Antibody Fv variants against protocatechuate 4,5-dioxygenase beta chain

A phenylalanine on a helix marks this site on the protocatechuate 4,5-dioxygenase beta chain from Burkholderiales, alongside a leucine-rich loop and several basic side chains. All structures here are models, and every effect on binding is predicted by scoring them, not measured.

Target sequence: MSASRRPPVELHRLISELVRNPELVARLREAPDQVHEAFGVPEDQRAQLNADPRKALRDLEVHPNLQFKYLGARGLLKLAPATISPFLEKRGPDNGSDC

Starting Fv: VH: QITLKESGPTLVKPTQTLTLTCTVSGFSLRDDFIHWIRQPPGKALEWLGVIVDENIIVYNAAFMSRLTITKDNSKNQVVLTMNNMDPVDTATYYCARSYGDDSPFDYWGQGTLVTVSS VL: DIQMTQSPSSLSASVGDRVTITCKASQDIDDDLAWYQQKPGKAPKLLIYDATSRATGVPDRFSGSGYGTDFTFTISSLQPEDIATYFCQQLLSSPWTFGQGTKLEIK

Predicted starting complex, target first:
Amino acid sequence: MSASRRPPVELHRLISELVRNPELVARLREAPDQVHEAFGVPEDQRAQLNADPRKALRDLEVHPNLQFKYLGARGLLKLAPATISPFLEKRGPDNGSDC
Amino acid sequence: QITLKESGPTLVKPTQTLTLTCTVSGFSLRDDFIHWIRQPPGKALEWLGVIVDENIIVYNAAFMSRLTITKDNSKNQVVLTMNNMDPVDTATYYCARSYGDDSPFDYWGQGTLVTVSS
Amino acid sequence: DIQMTQSPSSLSASVGDRVTITCKASQDIDDDLAWYQQKPGKAPKLLIYDATSRATGVPDRFSGSGYGTDFTFTISSLQPEDIATYFCQQLLSSPWTFGQGTKLEIK
């Protein structure tokens, strides 16, 4: 991996906003690339995130706690027990669910 | 050189609270996940939980009523507290690190045996 | 919770033998499986991740295979230093769960 890779400043700002904004979390789950674009995430980073978000976060050297927050917001966490922060819980109405 | 080391009491009486400290070296706690795992004598390993951030902790539901995991990045320490110990909680306790929510545990401490007896 | 069932629980083999240990998951876990070696009195050591990938510095005699529910760990030619307990772990979903282990002895 290149040591000259541009830092993911815009993505970090996006993740910072997810903590405080349930509507942004919902938008990220529904249309992730639209949210990436709205925050000004560079096109090359957006392409990586679209192809494989887990690999993109590692390759962009996002700190593990921020990776956790992003994956939680997108509903992609494998570590998703009941004791996670409220903003990482399922959002929105439970329409048509078999629950 | 990456190391983890568990420390704390080796003998605890039933009903007492166990406190174990995992001291890390060679990496920053800000960069990695720290897990607690235990192994009762002759039995399978049991995952207890993980701390990602001071405010992001995931517990195994089977233990969560008795567990607290905290960390102090400035001291390079992660602390496990387990209430109401019982003889069945006799086990070797390990801390281990991983780098993501689906990553295996690449470095483990040597473990510390905790015996719970009357 | 995903249960991991490992067999055999113990095994005795001679130096140079091919050793095979199996691990079965109670549900499909794709390739989200790791294998660990734990020598007596020592910390566990990661050998295999993603079912088939060797961790850095792990000798070629150690290998893993499988996908879904049935997984196999193989030592192609047993060495004296391979005396250990071997166990699997699933990494599909929490809580992370482990096989009960296979104690390997040299005879």

Numbering is sequential along each chain. Binder residues are marked heavy or light, and unmarked residues belong to the target.

At the start, that phenylalanine, F68, lies against heavy F33, V52, I56 and V58. Both antibody chains meet L79 in the target loop. Heavy D101 and D102 form salt bridges with target R54, while heavy D102 and light D32 pair with target K78. Each mutant is made from the parent sequence, the best design up to that point, and compared with it.

Mutant 1. Heavy F33L + light L92D gives higher predicted affinity. The smaller heavy L33 keeps the contact with P64 but gives up F68 and L79, and heavy D31 gains a backbone hydrogen bond with N65. Light position 92 only grazes K78 before and after, though an acid may suit these basic surroundings. Both mutations enter the parent sequence.

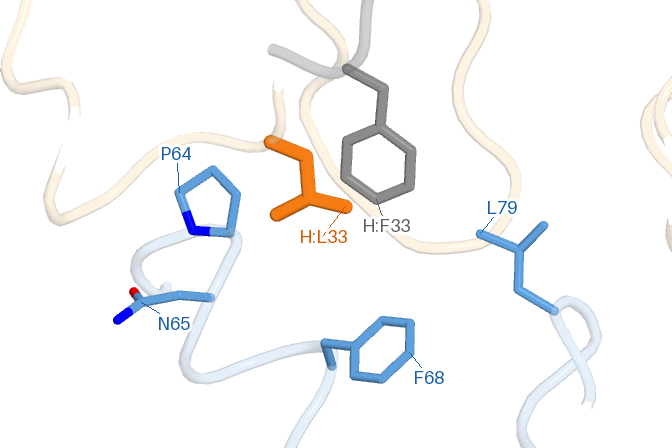
Heavy F33L, with the old side chain gray, the new one orange, and target P64, N65, F68 and L79 blue. In every panel, a dashed line is a polar contact in that particular model; some don't hold up in repeat predictions, and the text doesn't count them.

Mutant 2. Heavy D32V + heavy D101M leaves predicted affinity about unchanged. Methionine trades the aspartate's R54 salt bridge and loop hydrogen bonds for contact with F68, while heavy position 32 stays peripheral. The pose shifts, and light D31 and light D92 gain salt bridges to K55 and K78, respectively, perhaps offsetting the losses. Neither mutation is kept.

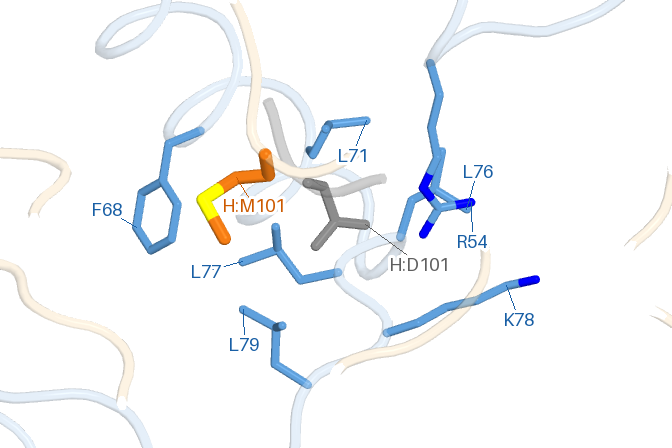
Heavy D101M among target R54, F68, K78 and L79.

Mutant 3. Heavy D32S + light S94V is inferior by the score. Light V94 keeps the L79 contact and adds A80, while heavy position 32 loses its faint touch on P64. These small contact changes do not explain the decline.

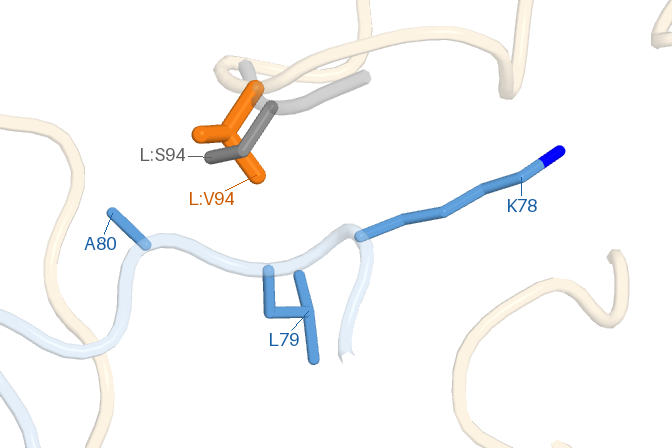
Light S94V beside target K78, L79 and A80.

Mutant 4. With heavy D31K + heavy Y59W, predicted affinity is lower. Heavy D31 rests on H63 and bonds to the N65 backbone, whereas the lysine only brushes P64. Heavy W59 finds no stable partner, and heavy D102 loses its K78 salt bridge. Added positive charge may be unwelcome at this basic site.

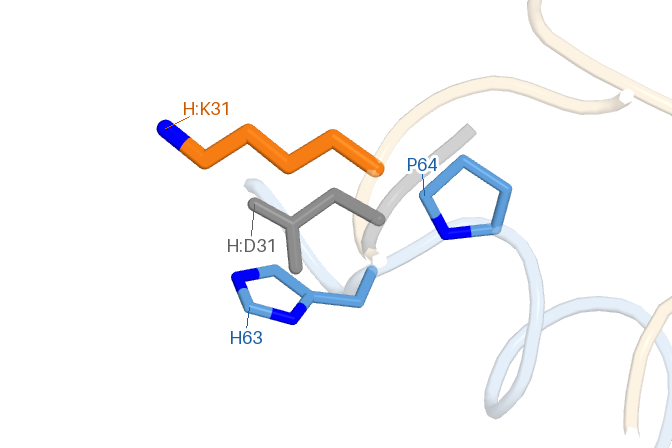
Heavy D31K near target H63 and P64, with the old binder superimposed on the new pose.

Mutant 5. Heavy Y59Q + heavy D101T is far inferior by the score. The Fv cannot be placed reliably, so its new contacts are unknown. Heavy Y59 hardly reaches T83 in the parent sequence, which makes heavy position 101 the likelier cause: threonine lacks both the aspartate's charge for R54 and the methionine's reach toward F68.

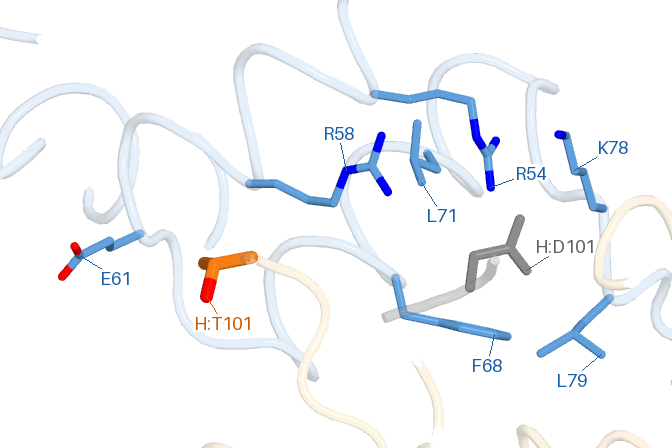
Heavy D101T overlaid on the earlier pose, near target R54, F68, K78 and L79.

Mutant 6. For heavy D32Y + heavy D101Y, predicted affinity is higher. In a shifted pose, heavy Y101 replaces the R54 salt bridge with packing against R54, F68, L71, L77 and L79, and makes hydrogen bonds to Q67 and the K78 backbone. A large ring with a polar tip plausibly suits this partly hydrophobic pocket. Heavy Y32 has no lasting target contact, though an indirect contribution is possible. Both mutations carry forward.

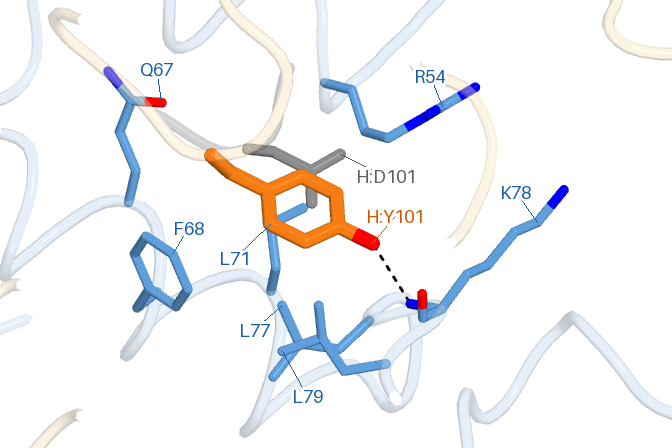
Heavy D101Y among target R54, Q67, F68, L71 and L77.

Mutant 7. Heavy L33Y + heavy V58L has much lower predicted affinity. Heavy Y33 gains a hydrogen bond to the P64 backbone but leaves F68, which heavy L58 now reaches. The Fv moves, and heavy Y101 loses its contacts with R54 and Q67. The extra bulk may cost more in CDR-H3 than it gains locally.

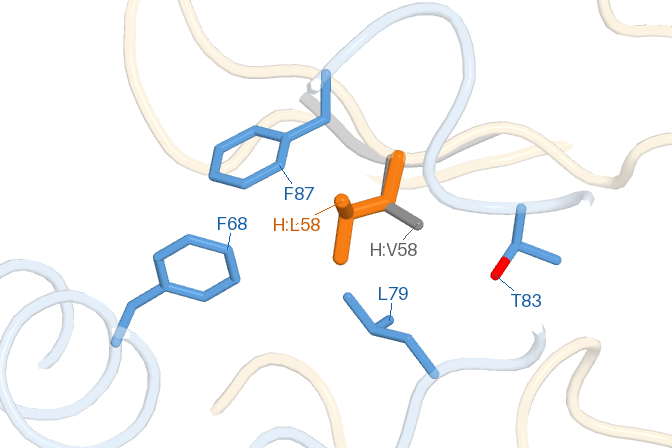
Heavy V58L near target F68, L79, T83 and F87, with the old binder superimposed on the new pose.

Mutant 8. Light Y49Q + light S94M is superior by the score. Light M94 retains the serine's backbone bond to K78 and contact with L79, drops a hydrogen bond to A80, and reaches F68. Its flexible chain seems to span loop and helix, which the valine in mutant 3 does not do. Light position 49 has no steady contact in either form. Both mutations join the parent sequence.

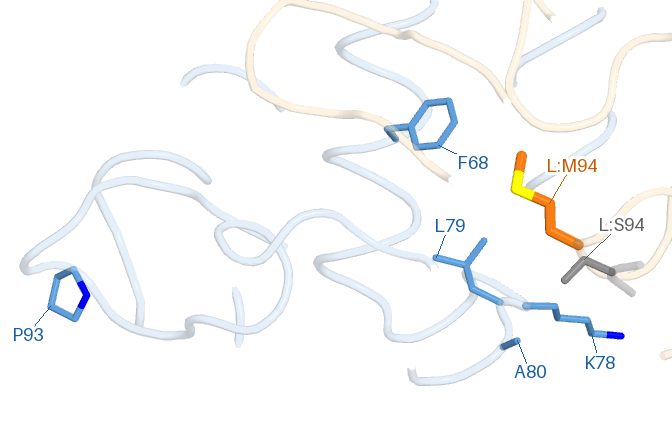
Light S94M beside target F68, K78, L79 and A80.

Mutant 9. Heavy Y101D + light M94S is far inferior by the score. The aspartate recovers the R54 salt bridge but lacks the tyrosine's contacts with Q67, L71 and L77, and the serine falls short of F68. Restoring a charge pair apparently cannot make up for the lost packing.

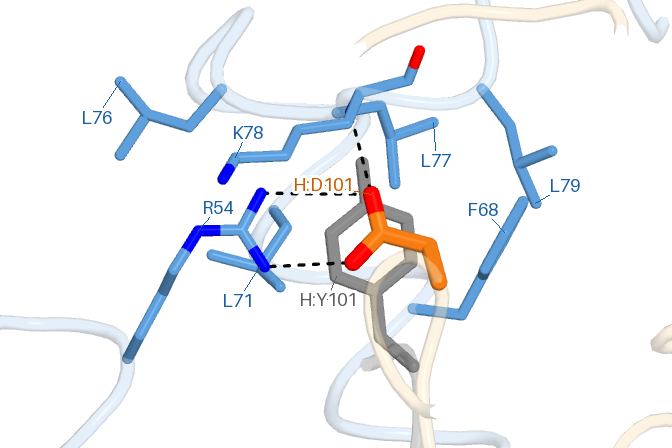
Heavy Y101D among target R54, F68, L71, L77 and L79.

Mutant 10. With heavy V52L + heavy D53S, predicted affinity is much lower. Both original residues engage N65, the valine by packing and the aspartate by a hydrogen bond. The leucine keeps only F68, and the serine scarcely reaches N65. Heavy D31 also loses its bond to H63, suggesting a looser fit along this stretch.

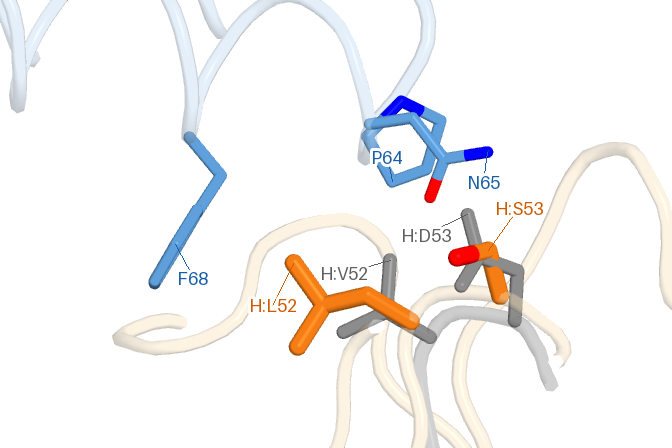
Heavy V52L + heavy D53S beside target P64, N65 and F68.

Mutant 11. Heavy Y101G + light S93A gives far lower predicted affinity. No dependable binding pose emerges. Glycine removes the whole ring that lies against R54, F68, L71 and L77, probably a greater loss than that of light S93, which only skims K78.

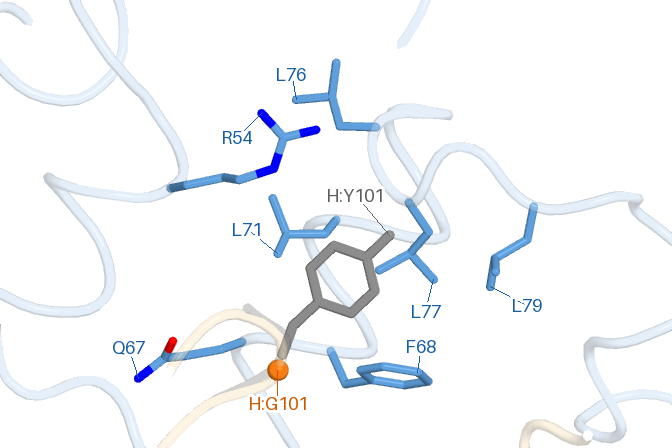
Heavy Y101G with target R54, Q67, F68, L71 and L77.

Mutant 12. Heavy N55F + heavy I56V is inferior by the score. Both original side chains rest on F87. Afterward, heavy F55 only grazes F87 and L88, heavy V56 moves to L88, and heavy D53 loses its N65 hydrogen bond. Placing one aromatic ring near another does not produce close packing here.

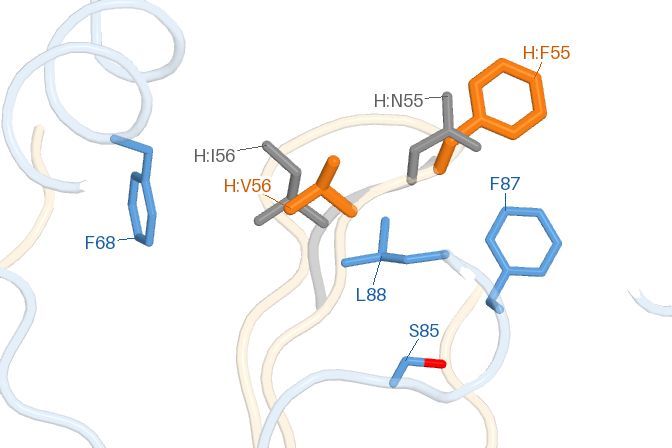
Heavy N55F + heavy I56V near target F68, S85, F87 and L88.

Mutant 13. For heavy Y101F + light D50A, predicted affinity is much lower. Phenylalanine still meets F68, L71 and L77, but loses R54 and the hydrogen bonds to Q67 and K78. Alanine removes the salt bridges from light D50 to target K55 and R58. Either set of losses could account for the drop, and this mutant cannot separate them.

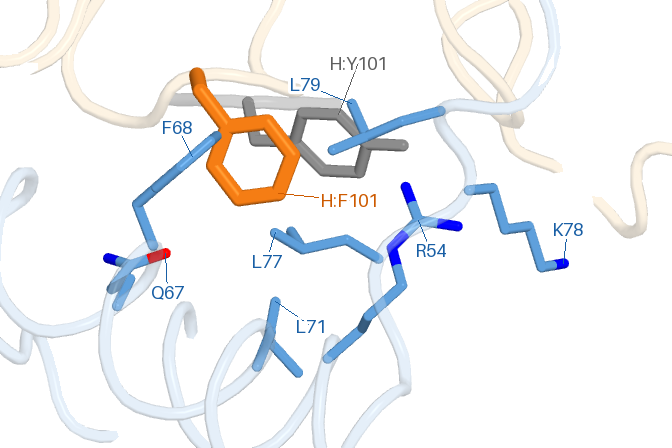
Heavy Y101F among target R54, Q67, F68, L71, L77 and K78.

Mutant 14. Heavy V52L + heavy Y101L proves far inferior by the score. The modelled placement is too uncertain to assign contacts. Heavy L101 lacks the tyrosine's flat ring and hydroxyl, but heavy V52L also appears in mutant 10, where it loses N65, so both may contribute.

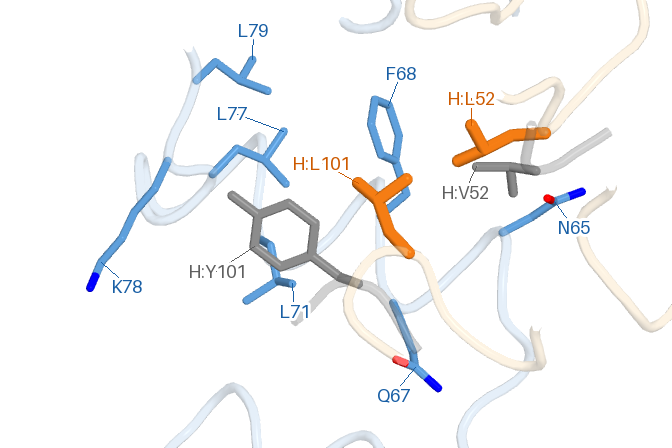
Heavy V52L + heavy Y101L with target N65, Q67, F68 and L71.

Mutant 15. Heavy N55F + heavy S103Y has far lower predicted affinity. In the parent sequence, heavy N55 lies on F87 and heavy S103 just reaches R58. Two added rings might crowd the interface, but the mutant has no trustworthy pose in which to check this.

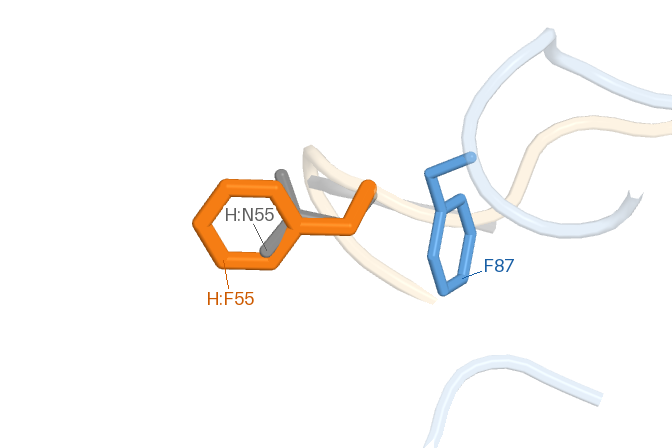
Heavy N55F overlaid on the earlier pose, beside target F87.

Mutant 16. Heavy Y101K + light S93D is greatly inferior by the score. Its position on the target is unresolved. Lysine would bring a positive charge near R54 and the hydrophobic residues that the tyrosine covers, a likely mismatch. The effect of light D93, replacing a serine at the edge of K78, is unknown.

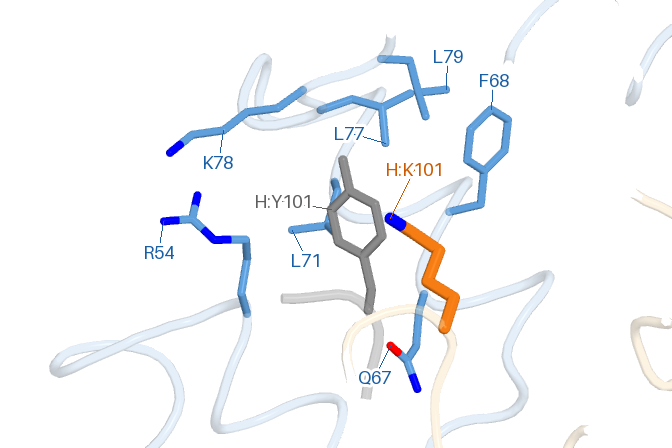
Heavy Y101K among target R54, F68, L71, L77 and K78.

The best design overall is mutant 8, which carries heavy D32Y + F33L + D101Y and light Y49Q + L92D + S94M. Its predicted affinity is much higher than that of the starting Fv, and its interface is modelled with moderate confidence.

Final Fv: VH: QITLKESGPTLVKPTQTLTLTCTVSGFSLRDYLIHWIRQPPGKALEWLGVIVDENIIVYNAAFMSRLTITKDNSKNQVVLTMNNMDPVDTATYYCARSYGYDSPFDYWGQGTLVTVSS VL: DIQMTQSPSSLSASVGDRVTITCKASQDIDDDLAWYQQKPGKAPKLLIQDATSRATGVPDRFSGSGYGTDFTFTISSLQPEDIATYFCQQLDSMPWTFGQGTKLEIK

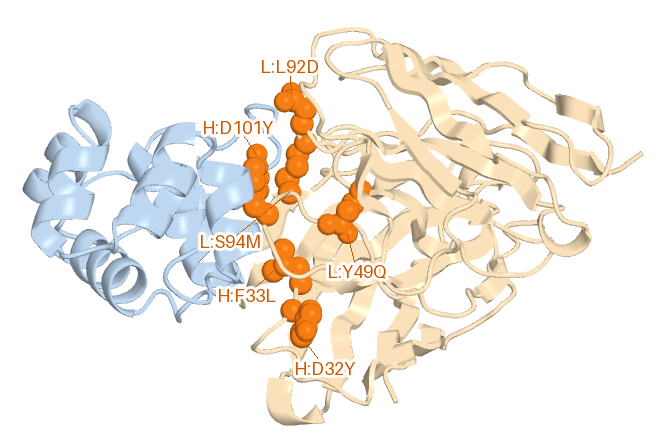
The final complex, with the target pale blue, the binder pale orange, and side chains that differ from the start as orange spheres.

The predictions favor a binder that covers target F68 and the nearby leucines while keeping hydrogen bonds to the loop backbone. Because mutations come in pairs, preferences at single positions are inferences. Tyrosine fits best among the residues tried at heavy 101, offering both a ring and a hydroxyl. Methionine at light 94 spans F68 and L79, while the modest hydrophobic side chains of heavy L33 and heavy V52 cover P64, N65 and F68.

Around this core, the models favor acids at heavy 102 and light 32, 50 and 92, facing target R54, K55, R58 and K78. They also favor keeping heavy D31 and heavy D53 for hydrogen bonds to H63 and N65, heavy Y99 against E61, and heavy N55 and heavy I56 against F87. The changes to avoid, by these predictions, are replacing heavy Y101, removing the acid at heavy 53 or light 50, introducing lysine at heavy 31, and adding bulk at heavy 33, 52, 55, 58 or 103.